Engineer: The target is a DUF2653 domain-containing protein from Paenibacillus: MRLSEQEIINAICMHLAERKQLQPTQIEVEMMWDEDYGFSAEVHSEGRSYIIIASTIKEAIARYMLTQHNVEVISEQIHLQLNEEIVADIIYN

The starting nanobody, numbered sequentially along its chain, is: QVQLQESGGGLVQAGDSLRLSCAASGRTSGIALMGWFRQAPGKEREFVAASFVRTYYADSVKGRFTISRNNAKNTVYLQMNSLKPEDTAVYYCVAAELGGEDDIGEFDRNAYWGQGTQVTVSS

The predicted pose of the binder on its target:
Amino acid sequence: MRLSEQEIINAICMHLAERKQLQPTQIEVEMMWDEDYGFSAEVHSEGRSYIIIASTIKEAIARYMLTQHNVEVISEQIHLQLNEEIVADIIYN
Amino acid sequence: QVQLQESGGGLVQAGDSLRLSCAASGRTSGIALMGWFRQAPGKEREFVAASFVRTYYADSVKGRFTISRNNAKNTVYLQMNSLKPEDTAVYYCVAAELGGEDDIGEFDRNAYWGQGTQVTVSS
């Protein structure tokens, strides 16, 4: 299964909104990749800007998979990839 | 431990330029975010600029200051153009590891700090 960049962004918005007691529409996310730092995301919320790292992105994806698809996944099954956009490949048996 | 050493400060006239440098040494492999904060006499420290995958600036310096970085040398630079007397401050280099969720304008809380370099802009 593959999540598009927009689906990853939605997963992050839902995850952070729950933690921060906000609505997902109050959170803006931009996915980033760098050859030195790897995958990360820039988050804008409540007039502030934050950086989140790949482990936090995978936590959001795992929660999204459980709540939206009723599938339990662990971080080792989630592979962020840089194609024409950033995607997540979910590998399960 | 990480050590940060600033250089390039000095006394200049309004309208002049200066370039600050900050070299990181020690256990630098975990450093992701580098930047500059400044403190004028009698004022609180304020964010100036930061470099990660993108660059970030305080509104007061946008368009006049440019941050850049050489990751191979673990060095960050601040090019300061069109300097004004209100830019007078001690400028501190700041470097941080990412901890999962990091506020860009306040990353100084869990960061390594340099000793500072004085910038004085006379009218």

Analyst: All structures and binding outcomes here are computed predictions, not measurements.

Engineer: The first trial makes L33I in the binder's CDR1 and E101D, D102V and D103E in CDR3. Is this variant predicted to hold the target more tightly?

Analyst: Seemingly yes, and it becomes the incumbent. The shorter D101 gives up salt bridges to target R19 and K20 but hydrogen-bonds to target T56 and the I53 backbone, taking over from binder G100. V102 keeps a backbone bond to target I51 and adds nonpolar contact there. E103 rests against target R48 instead of forming a salt bridge, and I33 only grazes I51. Any of these mutations could account for the gain.

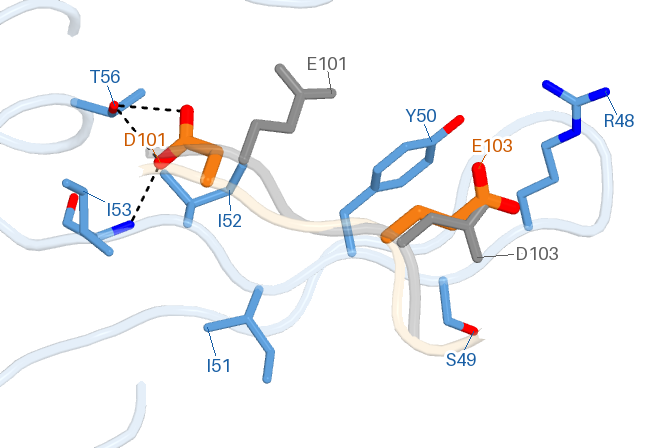
E101D and D103E beside target R48 to I53 and T56, with old side chains gray, new ones orange and target residues blue. Throughout, dashed lines are the polar contacts of just the one model drawn; the discussion ignores those that don't recur across predictions.

Engineer: Is F52I and R54K in CDR2, with G100Y and V102D in CDR3, an improvement or a regression?

Analyst: A large predicted regression. The variant cannot be placed reliably on the target, so its contacts are unknown. In the incumbent, binder F52 lies against target M32, Y37, S40 and I51, and binder V102 also meets I51. Removing the ring or putting a charge beside that isoleucine could plausibly hurt.

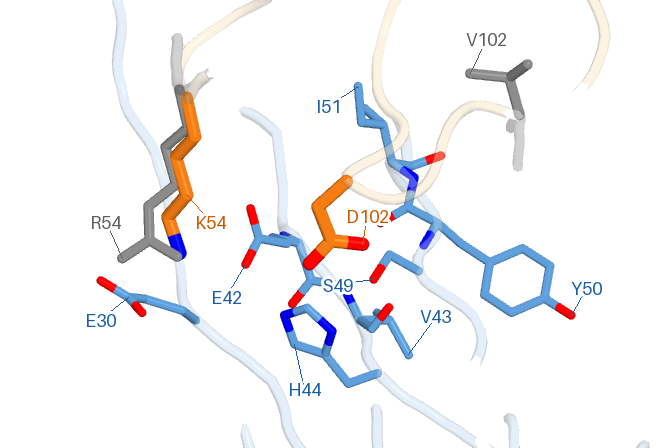
R54K and V102D laid onto the earlier design's pose, near target E30, E42 and S49 to I51.

Engineer: Would G100I, V102I and I104L, all in CDR3, make predicted binding weaker or stronger?

Analyst: Weaker, most likely. Binder I102 keeps the backbone bond to target I51 but loses valine's snug contact with it. L104 reproduces the old contacts with target S49 and I51, and I100 skims target I53 as glycine does. Such small differences leave the decline mostly unexplained.

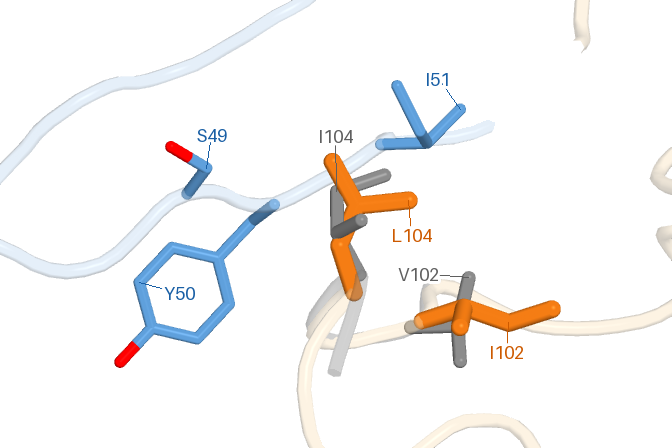
I104L and V102I alongside target S49, Y50 and I51.

Engineer: F52Y and R54K in CDR2, plus G99L in CDR3: good idea or bad idea for binding?

Analyst: Good idea; predicted affinity rises, and all three carry forward. Binder Y52 keeps the ring's contacts, while its hydroxyl allows a hydrogen bond to target S40. K54, positive like arginine, preserves the salt bridges to target E30 and E42. L99 hardly reaches target I53, though neighboring binder L98 regains contact with target I51. The new hydrogen bond is an appealing explanation, but this trial does not isolate it.

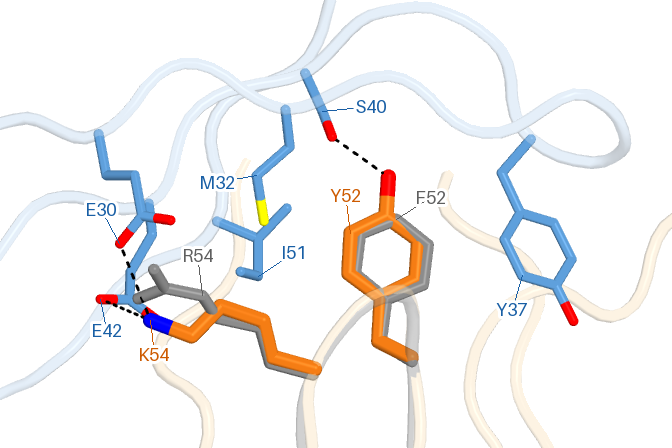
F52Y and R54K among target E30, M32, Y37, S40, E42 and I51.

Engineer: Should I expect K54Q, G100E and D101R to boost binding?

Analyst: No, expect a steep decline. Neutral Q54 hydrogen-bonds to target E30 but forfeits the salt bridges. R101 loses aspartate's bonds to target I53 and T56 and brings a positive charge near target K20 and R48, while E100 makes only glancing contacts. Lost attraction and added repulsion probably both contribute.

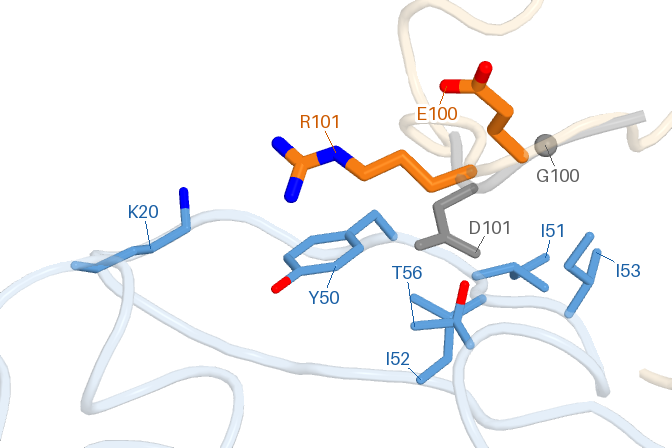
D101R and G100E near target K20, Y50 to I53 and T56.

Engineer: Is a variant with G105S, D108G and A111G, farther along CDR3, expected to grip more tightly?

Analyst: Seemingly yes, so it is the new incumbent. None of these positions makes lasting contact with the target before or after, so the contacts do not explain the gain. Altered loop flexibility or the removal of a negative charge might matter, but that is conjecture.

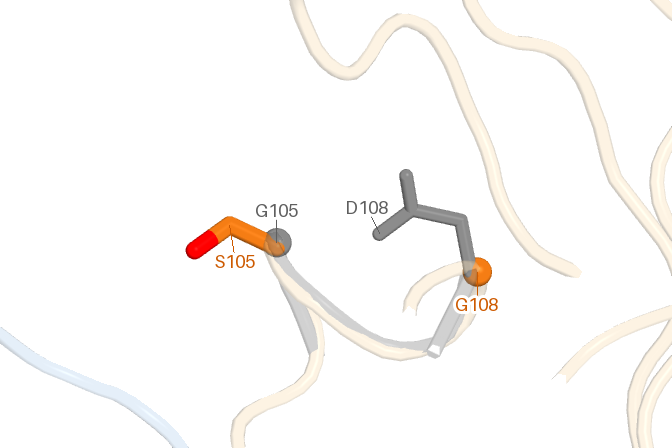
G105S and D108G, with no target residue close enough to be drawn.

Engineer: For binding, is I31V in CDR1 with L98F and D101S in CDR3 an improvement or a regression?

Analyst: A major regression, as modelled. Binder S101 still touches target I52 but drops the hydrogen bonds to I53 and T56, although binder G100 recovers a backbone bond to I53. F98 meets target I51 and I53 as leucine does, and V31 stays marginal. That makes the missing aspartate the leading suspect.

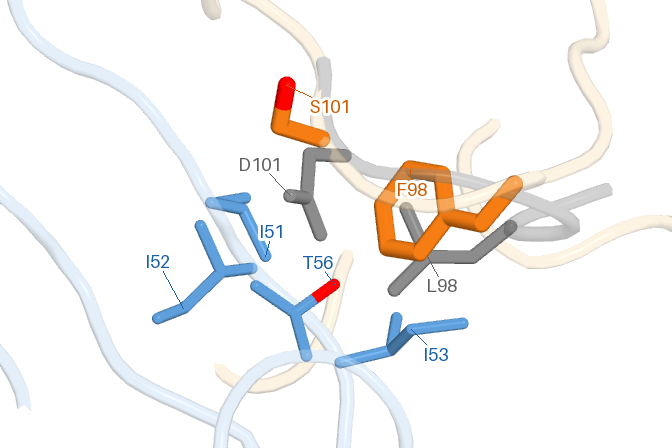
D101S and L98F beside target I51, I52, I53 and T56.

Engineer: Would A32Y in CDR1 with Y52S and K54I in CDR2 be predicted to bind weaker than the incumbent, or stronger?

Analyst: Much weaker, most likely. Little S52 scarcely reaches the surface that tyrosine covers, and nonpolar I54 touches target E42 without any salt bridge. Binder Y32 picks up contact with target I51 and a hydrogen bond to S40, but a ring supplied from CDR1 apparently cannot make up for those losses.

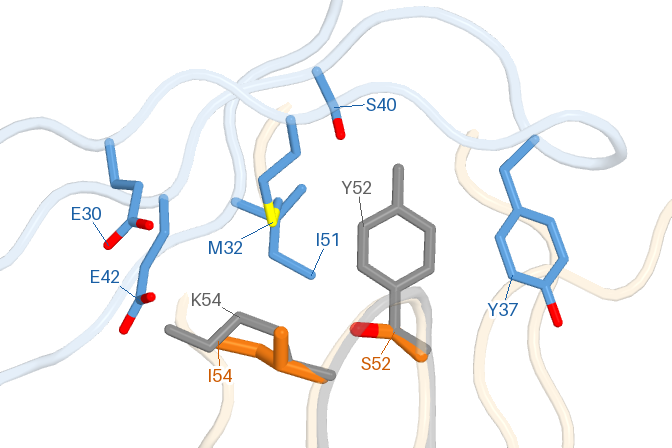
Y52S and K54I facing target E30, M32, Y37, S40, E42 and I51.

Engineer: Y52F, V102D and E103D: good idea or bad?

Analyst: Bad idea; computed binding drops sharply. F52 loses the hydrogen bond to target S40, while D103 gains a salt bridge to target R48. D102 retains the backbone bond but puts a charge beside nonpolar target I51. Next door, binder D101 trades its hold on target I52 and the I53 backbone for a salt bridge to K20, which suggests that the loop shifts.

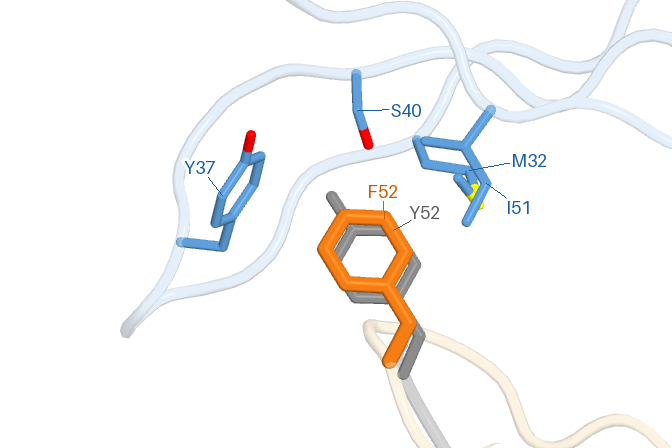
Y52F with target M32, Y37, S40 and I51.

Engineer: Should I expect a boost from Y52F and E103D with G100S instead?

Analyst: No, expect about the same binding, and the incumbent stays. Again F52 lacks the bond to target S40 and D103 pairs with target R48, while S100 only brushes target I53. The hydroxyl thus looks dispensable in this setting. The comparison also points to V102D as the previous trial's main liability, unless G100S is compensating here.

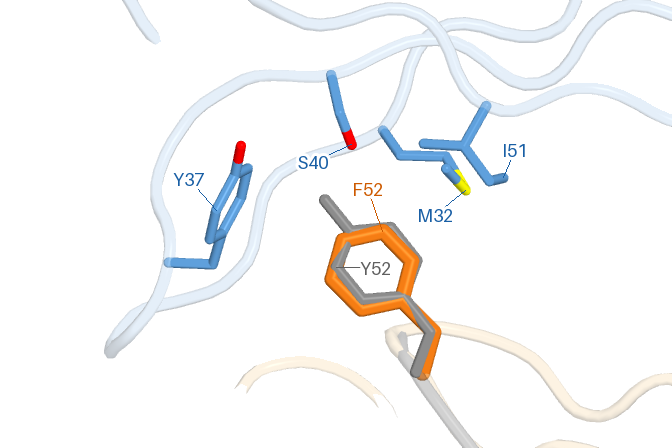
Y52F against target M32, Y37, S40 and I51.

Engineer: Do L98I, G100N and E103Q in CDR3 tighten the hold?

Analyst: Seemingly not; the predicted grip loosens greatly. N100 gains hydrogen bonds to target T56 and the I53 backbone, and Q103 gains one to target R48. However, I98 loses target I53, binder D101 lets go of target I52 and I53, and binder Y52 sits less closely against target S40. Asparagine may be competing with D101 for its partners, so new hydrogen bonds need not be a net gain.

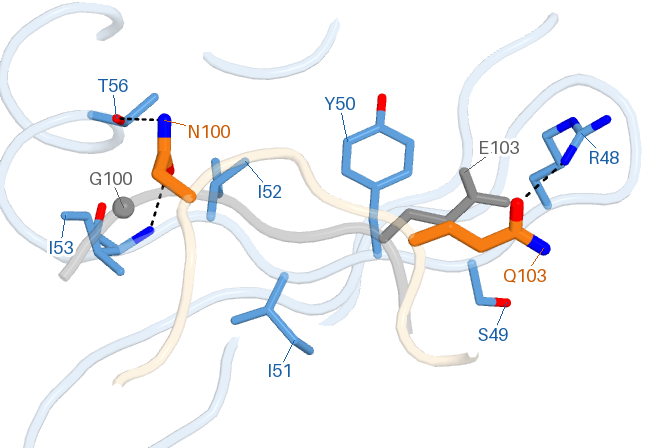
E103Q and G100N along target R48 to I53 and T56.

Engineer: Is I31L in CDR1 with Y52R and Y56F in CDR2 an improvement or a regression?

Analyst: A severe regression in the prediction. R52 still bonds to target S40 and touches I51, but leaves M32 and Y37. F56 has no hydroxyl to bond with target E42, while L31 adds a backbone hydrogen bond to target Y37. The S40 bond seems a poor substitute for an aromatic face, though Y56F may share the blame.

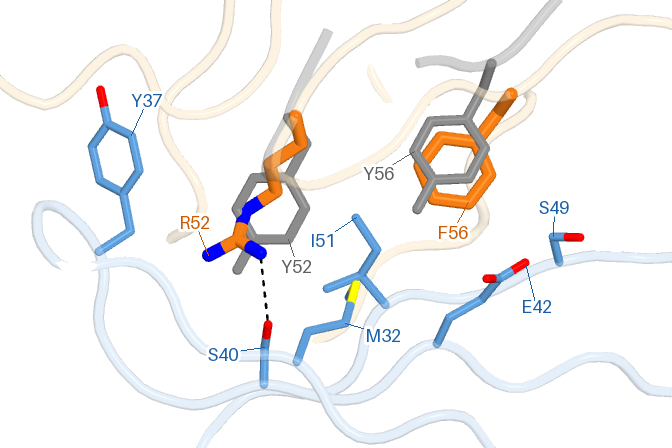
Y52R and Y56F near target M32, Y37, S40, E42, S49 and I51.

Engineer: Would a variant with A32P, K54R and V102Q, one in each CDR, be expected to bind weaker or stronger?

Analyst: Weaker, most likely, though the contacts do not show why. P32 still leans on target Y37, R54 pairs with target E30 and E42, and Q102 keeps the backbone bond to target I51. Proline might strain CDR1, or polar glutamine might suit its neighborhood less well than valine.

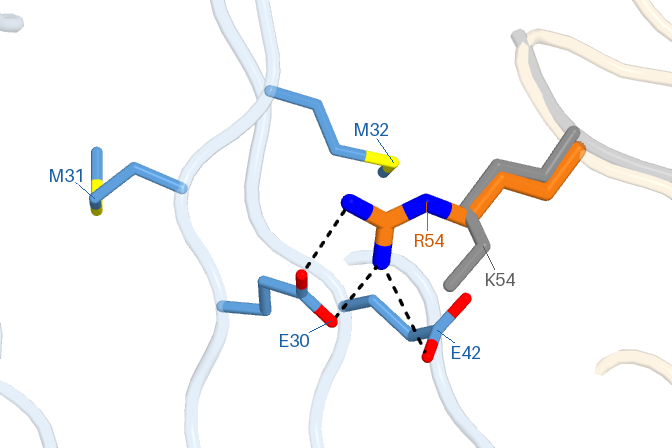
K54R beside target E30, M31, M32 and E42.

Engineer: Y52D, L98Y, G100A and D101F: good or bad for binding?

Analyst: Bad; predicted binding falls a long way. No trustworthy bound arrangement emerges, so only the old contacts offer clues. D52 replaces the ring lying on target M32, Y37 and I51 with a small charged group, and the F101 side chain cannot make aspartate's hydrogen bonds to target I53 and T56.

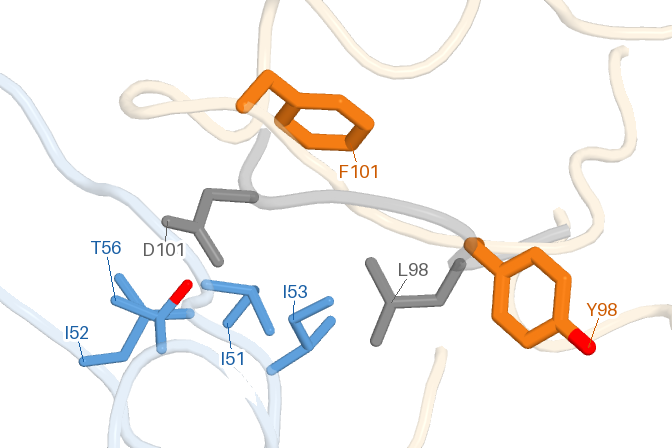
L98Y and D101F laid onto the earlier design's pose, beside target I51, I52, I53 and T56.

Engineer: Should I expect Y52F, with D101P and N110D in CDR3, to help binding?

Analyst: No, expect a decline. P101 stays against target I52 but loses the bonds to I53 and T56. F52 lacks the bond to target S40, D110 makes no stable contact, and binder framework residues R69 and N71 release target Y37. Since Y52F and those framework losses also occur in the trial that comes out level, D101P is the likelier cause.

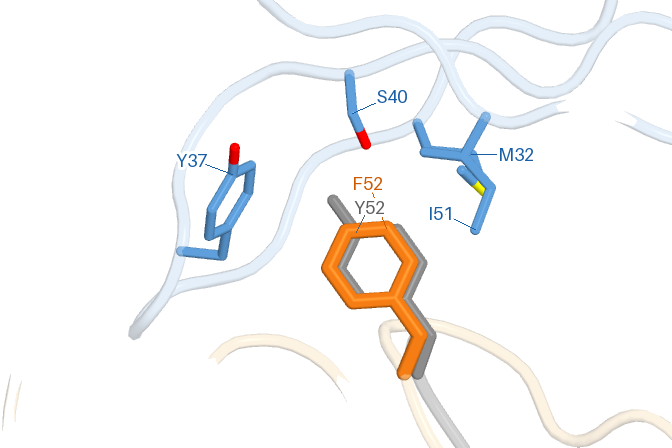
Y52F next to target M32, Y37, S40 and I51.

Engineer: Does the Y52W, L99W and I104M variant hold on more tightly?

Analyst: Seemingly not; its modelled grip loosens. W52 covers the same target residues as tyrosine but makes no hydrogen bond to S40, and the framework bonds to target Y37 disappear. M104 keeps the backbone bond to target S49 but loses touch with Y50, while W99 remains peripheral. Extra bulk or a poorer fit at binder position 104 could be responsible.

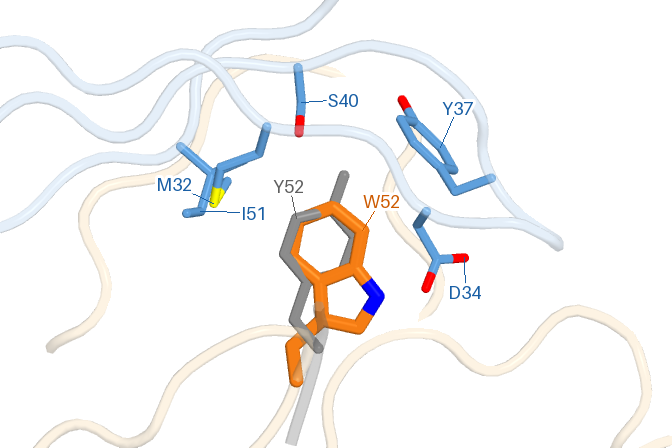
Y52W among target M32, D34, Y37, S40 and I51.

Engineer: Is Y52A with L99Y, V102R and E103D an improvement or a regression over the incumbent?

Analyst: A large computed regression, with no dependable placement on the target. Alanine removes the ring that covers target M32, Y37, S40 and I51, and R102 would put a long charged side chain by target I51. Either is a plausible cause, whereas E103D appears tolerable in an earlier combination.

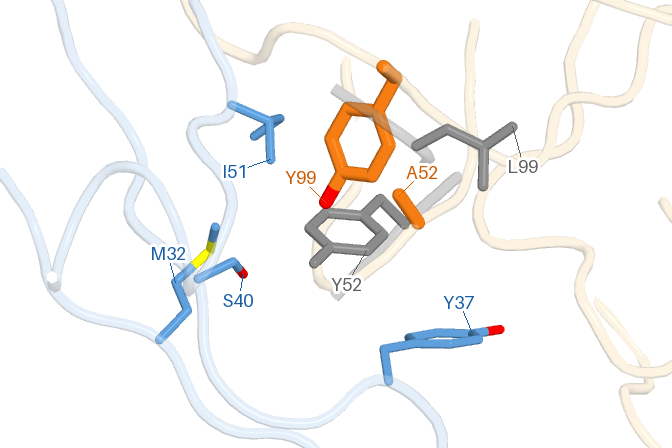
Y52A and L99Y laid onto the earlier design's pose, with target M32, Y37, S40 and I51.

Engineer: Which design comes out best overall?

Analyst: The incumbent from the sixth trial, carrying L33I, F52Y, R54K, G99L, E101D, D102V, D103E, G105S, D108G and A111G. Its interface is confidently modelled, and it is predicted to bind far better than the starting nanobody.

Its sequence is: QVQLQESGGGLVQAGDSLRLSCAASGRTSGIAIMGWFRQAPGKEREFVAASYVKTYYADSVKGRFTISRNNAKNTVYLQMNSLKPEDTAVYYCVAAELLGDVEISEFGRNGYWGQGTQVTVSS

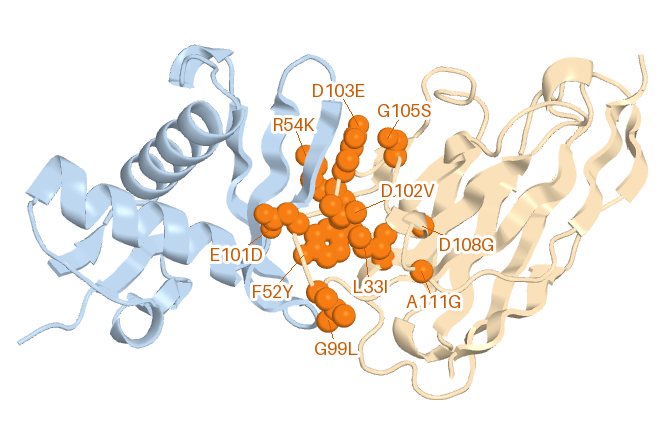
The whole final complex, with the target pale blue, the binder pale orange and side chains that differ from the start as orange spheres.

Engineer: What does this target want from a binder?

Analyst: Because the mutations come in groups, preferences at single positions are inferences. In CDR2, the predictions favor tyrosine or phenylalanine at 52 to cover target M32, Y37, S40 and I51. They also favor a positive side chain at 54 for target E30 and E42, with binder Y56 hydrogen-bonding to E42.

In CDR3, they favor backbone pairing with the target's strand at I51 and S49, through binder V102 and I104. Binder D101 supplies a short hydrogen-bond acceptor for target I53 and T56, binder L98 covers target I51 and I53, and either acidic residue seems to serve at 103, beside target R48. Binder S105, G108 and G111 are favored as a set despite making no steady contact.

On the binder, the predictions argue against losing the ring at 52, neutralizing 54, putting a charge at 102, or replacing D101, particularly with a positive residue near target K20 and R48. They also lean toward keeping position 100 small, which may leave D101 free to make its hydrogen bonds.